Scientist: Which surface of the target, the YjbR protein from Actinomycetes, does this nanobody cover? Here are the sequences, each numbered sequentially along its chain rather than by an antibody scheme.

Target: MGGADAEAFQRMVMDLPEVEEREHANWVSLKVRGKGFCYLAQDGQEVLLKATREEQEALVAENPAAYEVAYTSGRFGWVKVRLAEVPVDELEELVVEAWRLSAPKRLAVAYLAGRG

Starting nanobody: QVQLQESGGGLVQAGGSLRLSCAASGRTSSVLIYGWFRQAPGKEREFVAAVFLPPGSTYNADSVKGRFTISRDNAKNTVSLQMNSLKPEDTAVYYCAATSSFVAKEERFAYWGQGTQVTVSS

The two are predicted to dock like this:
């Protein structure tokens, strides 16, 4: 199974509720209610993704070709993701979790209840 | 190609402050992280601080945490390092660096300035 790409990444992110996309010279930002949860490098190959510190450590340990530590802030661990090294289904789970970590609780609960 | 030029180094007494500046020019549209590194005589070059252009967060090495602050002026393509409560062990050549990676590891930084000397006397 081949890895993901920027088009698949942007499609899955834009399917999430209340996501705002903004293009900058060097990156594309993806935010929910003003909180950034992922950033796409302009070359379309790498993503900076919000995770918990525990998930960051687990991802890097399990697949260092796909995941690297970017930095940590509070309870969050930001992960650099090489899209080509991640199956689309796995990336979707990570993107939804990153969004959930940033979205208001009521919005996140409503969305996850409806995914069935 | 990105060109980086540091300024603001000099001699300062322990407990004092300095502000370093780094001017970035050239093809800066690929940069995702600006960082400061330093190298003391007889030691390996070490990470000091970084600013991640997205999301705008900063990160400092433990040895300078609470004393140094990295910041940037995106409009002027400048990056600054405010250094407070300086100690003799902060004496080093300070380098500005830039990378197109989301990872602030030294080997990922492709562009480096020539360095500026900071000397902290007791």
């Amino acid at each position: 199974m081949g890895g993901a790409d920027a088009e698949a990444f942007q499609r899955m992110v834009m399917d999430l509720p209340e996501v705002e996309e903004r293009e900058h010279a060097n990156w594309v930002s993806l935010k929910v209610r003003g909180k950034g949860f992922c950033y796409l490098a302009q070359d379309g190959q790498e993503v900076l993704l919000k995770a918990t510190r525990e998930e960051q450590e687990a991802l890097v340990a399990e697949n260092p070709a796909a995941y690297e530590v970017a930095y940590t802030s509070g309870r969050f661990g930001w992960v650099k993701v090489r899209l080509a090294e991640v199956p689309v289904d796995e990336l979707e789970e990570l993107v939804v979790e990153a969004w959930r970590l940033s979205a208001p609780k009521r919005l996140a609960v409503a969305y996850l209840a409806g995914r069935g | 190609q990105v060109q980086l030029q540091e300024s603001g180094g000099g001699l300062v007494q322990a407990g004092g402050s300095l502000r370093l500046s780094c001017a970035a020019s050239g093809r800066t549209s690929s940069v995702l992280i600006y960082g400061w590194f330093r190298q003391a005589p007889g030691k390996e070059r070490e990470f000091v601080a970084a600013v991640f252009l997205p999301p705008g967060s900063t990160y400092n090495a433990d040895s300078v945490k609470g004393r140094f602050t990295i910041s940037r002026d995106n409009a002027k393509n400048t990056v600054s390092l405010q250094m407070n409560s300086l100690k003799p062990e902060d004496t080093a050549v300070y380098y500005c660096a830039a990378t197109s990676s989301f990872v602030a590891k030294e080997e990922r930084f492709a562009y480096w300035g020539q360095g500026t000397q900071v000397t902290v006397s007791s």

Colleague: Mostly strands, bearing the target's aromatic W27, Y39 and Y71 and charged E46, E68 and K80, plus a loop around N26. Structures and outcomes here are all computed, with a model's assessment of the interface standing in for an assay.

Scientist: The starting nanobody is our baseline until a variant beats it. Does F52M with L53V weaken or strengthen the predicted association?

Colleague: Weakens it. In the binder's CDR2, F52 packs against the target's A70 and Y71, and L53 against W27. The variant has no reliable placement. Losing a ring or shortening the leucine could each be responsible.

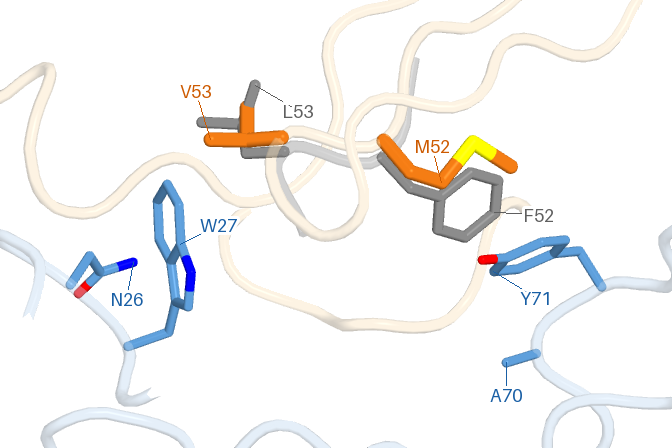
F52M and L53V near target W27, A70 and Y71, with old side chains gray, new ones orange and target residues blue. Each close-up shows one of several predicted models, with close polar atoms joined by dashes; a bond that most other predictions lack is treated as absent in the text.

Scientist: Suppose I say P54Y with S57I would impair recognition. True?

Colleague: True, predicted recognition suffers greatly. P54 rests against the target's W27 and Y39, while S57 touches and hydrogen-bonds to Y71. The model cannot settle on an arrangement, and the two CDR2 swaps cannot be judged separately.

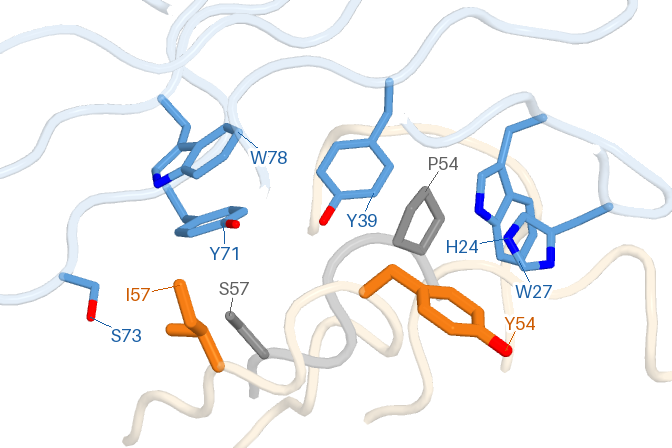
P54Y and S57I near target W27, Y39 and Y71.

Scientist: Would F102W, in CDR3, make a stronger or weaker candidate?

Colleague: Weaker, by prediction. F102 nestles among the target's Y39, L40, A41, E46, V47, L48 and K80. Tryptophan leaves the binder's position uncertain, perhaps because its double ring fits that space poorly.

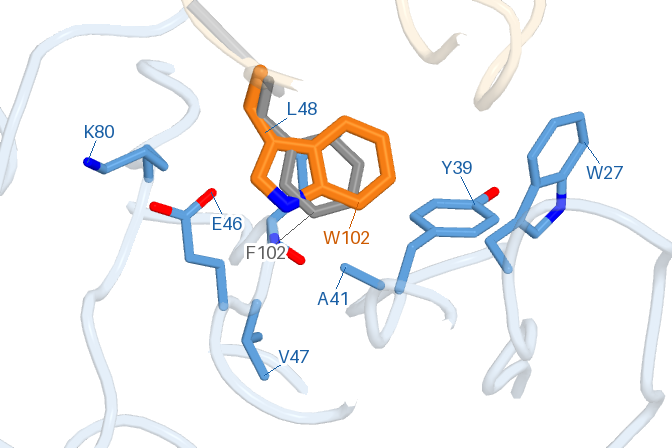
F102W near target Y39, A41, E46, L48 and K80.

Scientist: Does L32F tighten or loosen the modelled complex?

Colleague: It loosens it considerably. L32, in CDR1, lies against the target's N26 and W27. No dependable complex emerges with phenylalanine, whose rigid ring may crowd that loop.

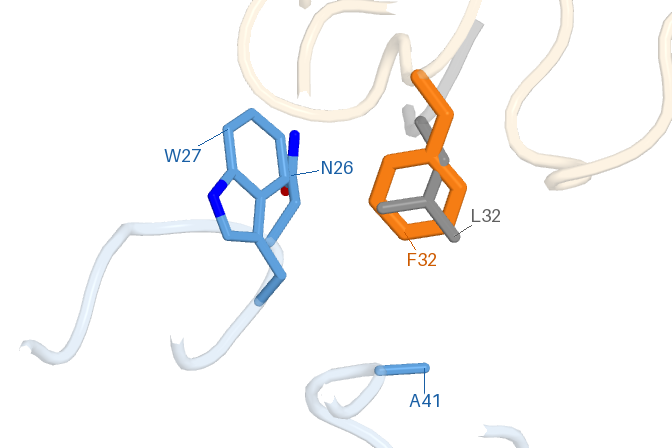
L32F near target N26, W27 and A41.

Scientist: Does P54L weaken or strengthen association?

Colleague: It sharply weakens predicted association, leaving no clear binding geometry. Proline both restrains the backbone and offers a compact surface to the target's W27 and Y39. Leucine, like the earlier tyrosine, gives up both features, which may explain the loss.

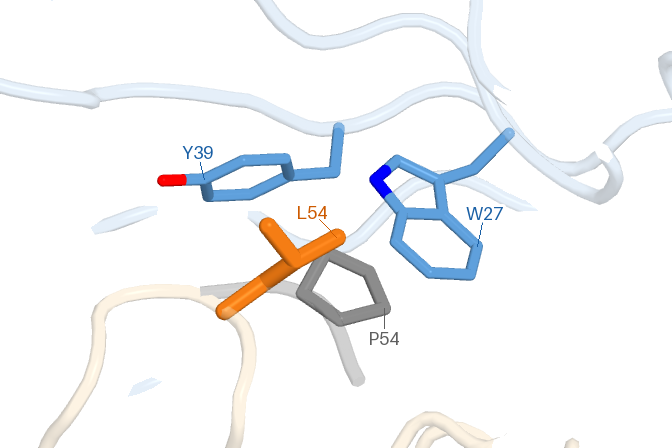
P54L beside target W27 and Y39.

Scientist: L53P would impair recognition. True?

Colleague: True, in the prediction. Proline keeps leucine's contact with the target's W27 and adds Y39, and the binder's R72 now reaches W27 too. But P55 loses the target's Y71. A third consecutive proline may reshape CDR2 unhelpfully.

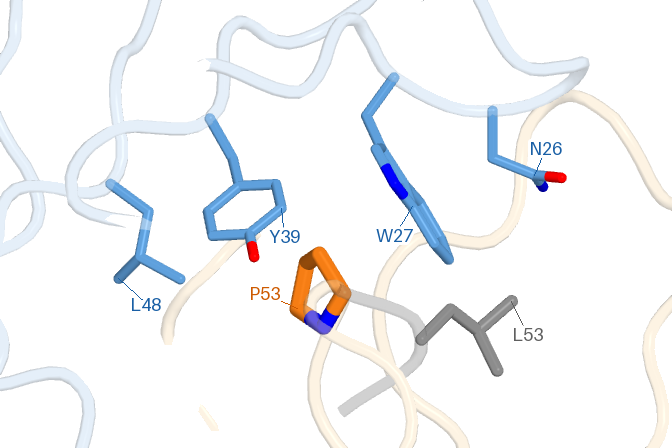
L53P near target W27 and Y39.

Scientist: Is V31L with F52Y a stronger or weaker candidate?

Colleague: Stronger, the model suggests, and it becomes the baseline. Y52 retains the packing on the target's A70 and Y71 and adds a hydrogen bond to A70's backbone, which tyrosine's hydroxyl makes possible. Position 31 keeps its backbone bond to N26. Elsewhere, F102 gains a backbone bond to the target's E46, while S29 loses its bond to N26 and L32 leaves W27. The new tyrosine bond is a plausible cause, but neither swap is tested alone.

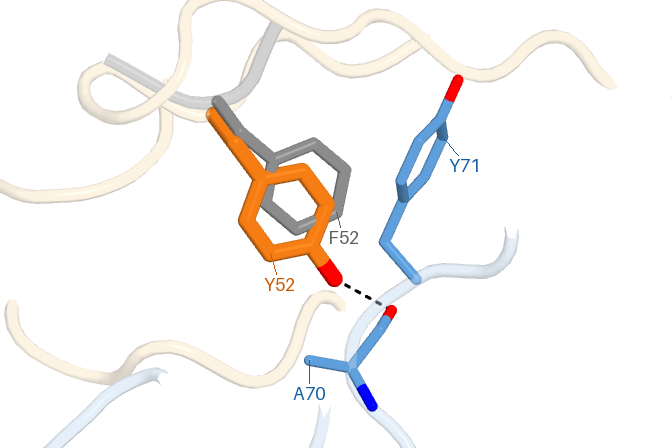
F52Y beside target A70 and Y71.

Scientist: On that baseline, does S30N with S57L tighten or loosen the complex?

Colleague: It loosens the modelled complex. S30 grazes the target's N26, and asparagine merely brushes N26, Q42 and D43. Leucine at 57 lies against Y71, as serine does. F102 loses its backbone bond to E46, which may matter, though I cannot assign that to either swap.

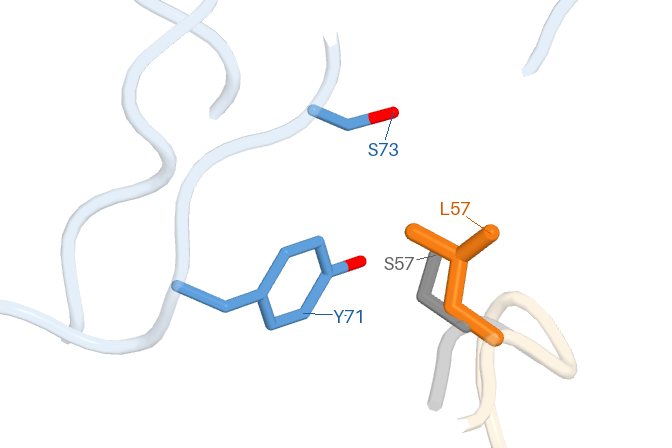
S57L near target Y71 and S73.

Scientist: Does S101P weaken or strengthen association?

Colleague: Weakens it greatly, by prediction. S101 hardly meets the target's E46, yet proline leaves the docking unresolved. Its backbone constraint might displace the neighbouring F102.

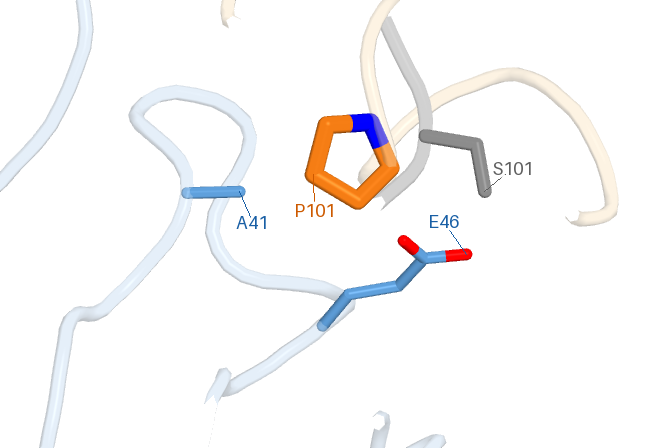
S101P near target A41 and E46, overlaid on the baseline's pose.

Scientist: L32G with F102N would impair recognition. True?

Colleague: True, the predicted loss is severe, with no trustworthy placement. Glycine removes the side chain lying on the target's N26, and asparagine puts a small polar group where a ring meets Y39, A41 and L48. Both sacrifice nonpolar surface, so either could contribute.

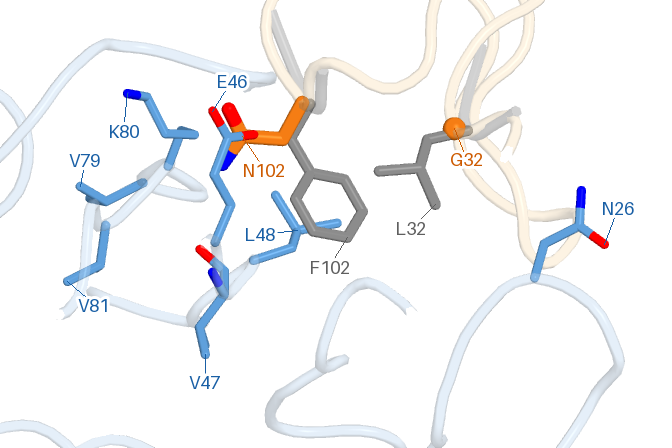
L32G and F102N near target N26, E46, L48 and K80, overlaid on the baseline's pose.

Scientist: Would S29L be stronger or weaker?

Colleague: Much weaker, the model indicates, and its orientation is uncertain. S29 now only skims the target's A25, N26 and Q42. Such faint contacts don't explain the drop, although leucine may suit this mostly polar edge poorly.

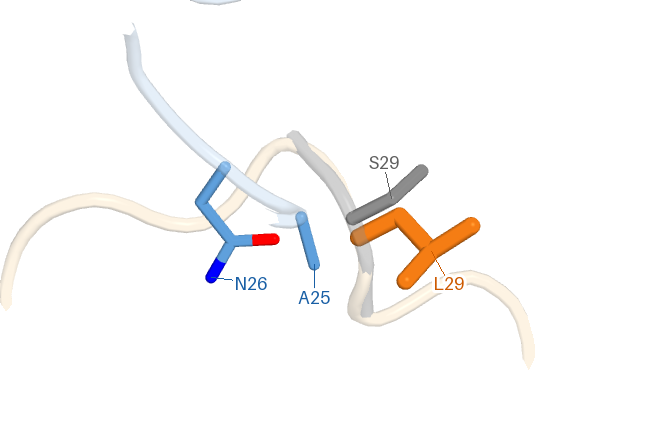
S29L near target A25 and N26.

Scientist: Does K105H tighten or loosen the complex?

Colleague: It loosens it in the model. The CDR3 lysine forms a salt bridge with the target's E68, whereas histidine makes no lasting contact. Being shorter and mostly uncharged, it probably cannot replace that pairing.

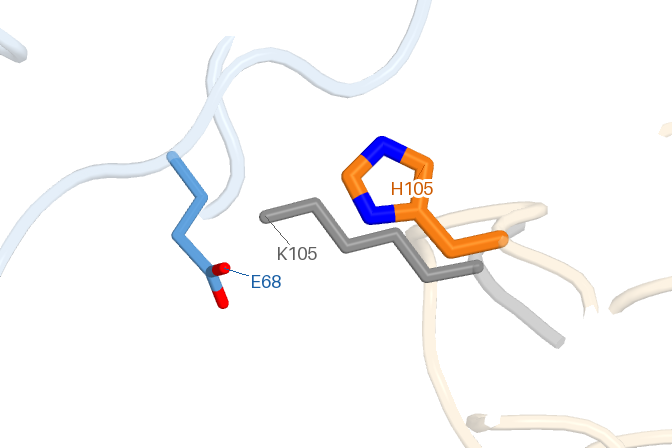
K105H near target E68.

Scientist: Does F102M weaken or strengthen association?

Colleague: Predicted association weakens markedly, and no convincing complex forms. Methionine is hydrophobic but flexible, so the space between the target's Y39, A41 and L48 seems to need phenylalanine's flat shape as well as its nonpolar character.

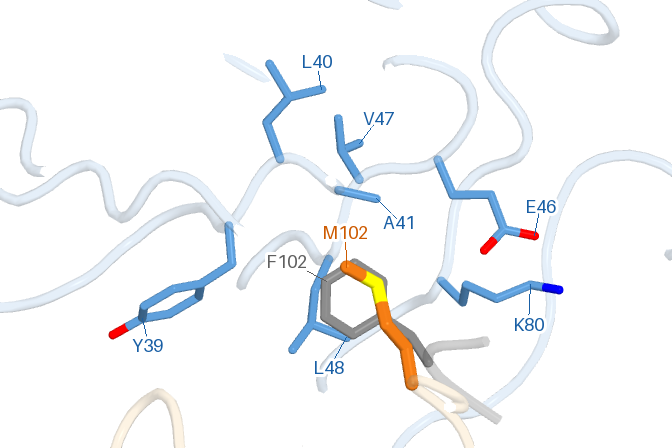
F102M near target Y39, A41, L48 and K80.

Scientist: L31M with L53I would impair recognition. True?

Colleague: True, heavily so in the prediction, which finds no firm placement. L31 bonds to the target's N26 through its backbone, and L53 leans on W27. Isoleucine branches nearer the backbone and might spoil that fit, but methionine's share is unknown.

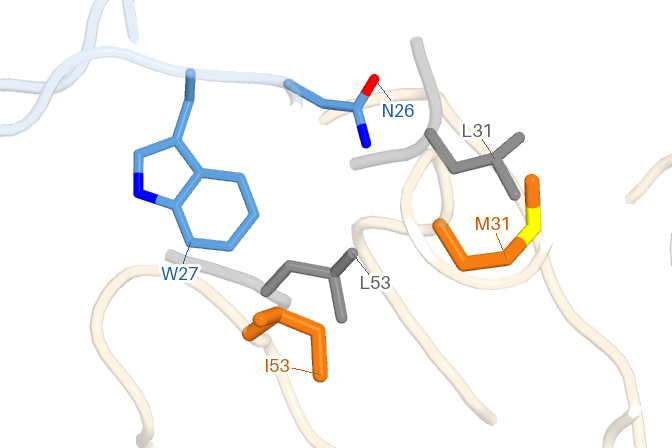
L31M and L53I near target N26 and W27.

Scientist: Is P55K a stronger or weaker candidate?

Colleague: Far weaker, as modelled. P55 sits against the target's Y39, and with lysine the binding arrangement becomes unclear. A long, charged side chain may both relax the CDR2 turn and match that aromatic surface badly.

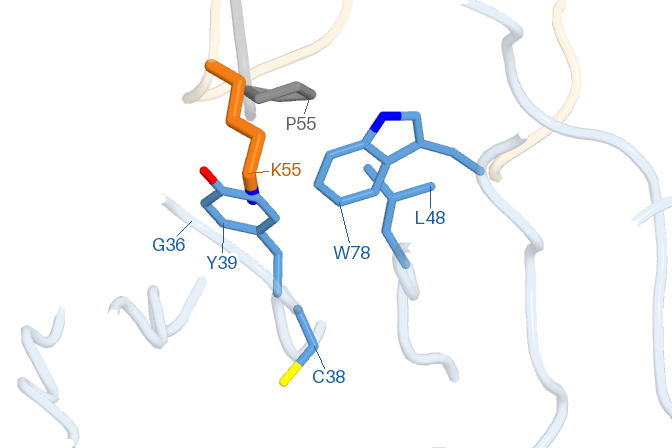
P55K near target Y39, L48 and W78, overlaid on the baseline's pose.

Scientist: Does L53A tighten or loosen the complex?

Colleague: It loosens the modelled complex substantially, leaving no reliable fit. Alanine probably covers too little of the target's W27. Since proline also falls short while touching W27, leucine's particular shape seems to matter.

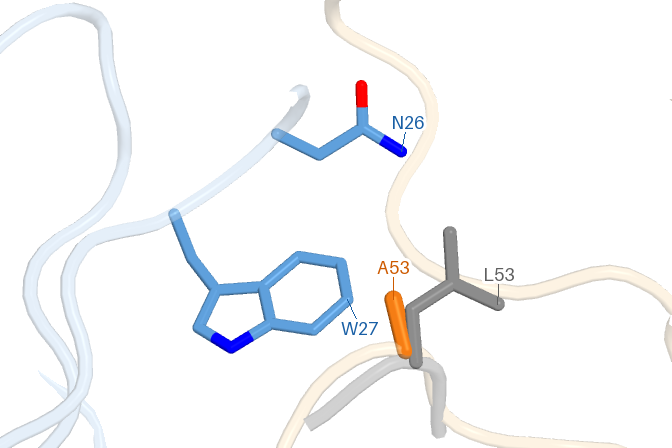
L53A near target N26 and W27.

Scientist: Does S57V weaken or strengthen association?

Colleague: Strengthens it, by prediction, so it joins the baseline. Serine and valine both pack on the target's Y71, but valine presumably gives the ring a better nonpolar partner. The earlier isoleucine and leucine variants each carry a second swap, so they don't establish a size limit here.

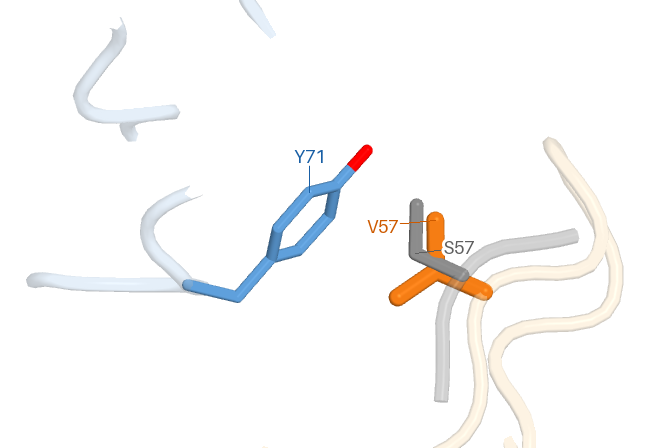
S57V beside target Y71.

Scientist: F102H would impair recognition. True?

Colleague: True, predicted recognition falls steeply, and the model finds no secure position for the binder. Histidine keeps a flat ring, but a smaller, more polar one, likely a poor match for the target's Y39, A41 and L48.

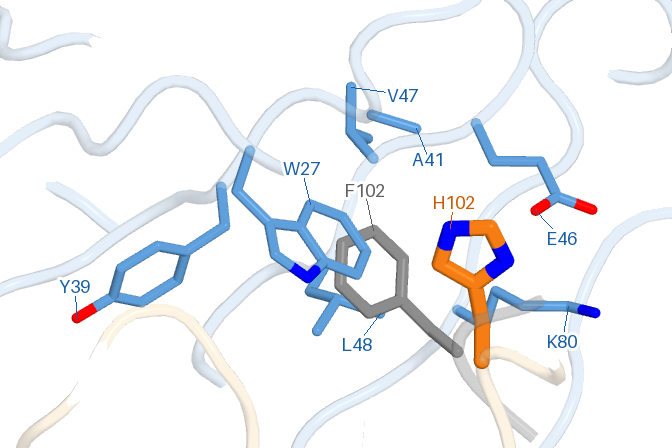
F102H near target Y39, A41, L48 and K80.

Scientist: Which design comes out best overall?

Colleague: The one carrying V31L, F52Y and S57V. It is predicted to bind far better than the start, with a confidently modelled interface.

Final nanobody: QVQLQESGGGLVQAGGSLRLSCAASGRTSSLLIYGWFRQAPGKEREFVAAVYLPPGVTYNADSVKGRFTISRDNAKNTVSLQMNSLKPEDTAVYYCAATSSFVAKEERFAYWGQGTQVTVSS

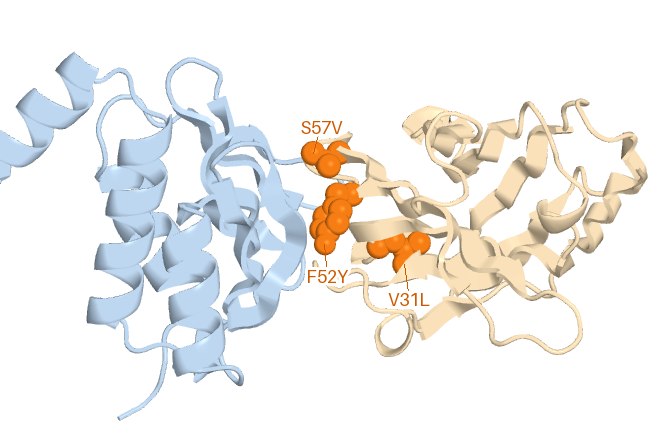
The final complex, with the target pale blue, the binder pale orange and side chains differing from the start as orange spheres.

Scientist: So what does this target want from a binder?

Colleague: The predictions favor phenylalanine at 102, lodged among the target's Y39, A41, E46, V47, L48 and K80. Larger, more flexible and more polar replacements all fare worse. In CDR2, they favor L53 against the target's W27, and prolines at 54 and 55 against W27, Y39 and Y71. The binder's Y52, V57 and Y59 also cover Y71, with Y52 hydrogen-bonding to A70's backbone.

At the edges, the binder's T28 and L31 hold the target's N26 through backbone bonds, and V103 packs against E68 and K80. A positive partner for E68 also seems useful. Lysine beats histidine at 105, although in the final model the salt bridge comes from R108, despite its closeness to the target's like-charged K80.

The predictions argue against extra bulk at 29 or 32, new prolines at 53 or 101, and giving up the prolines at 54 and 55. They favor keeping these loops' shapes and making modest changes around the target's Y71.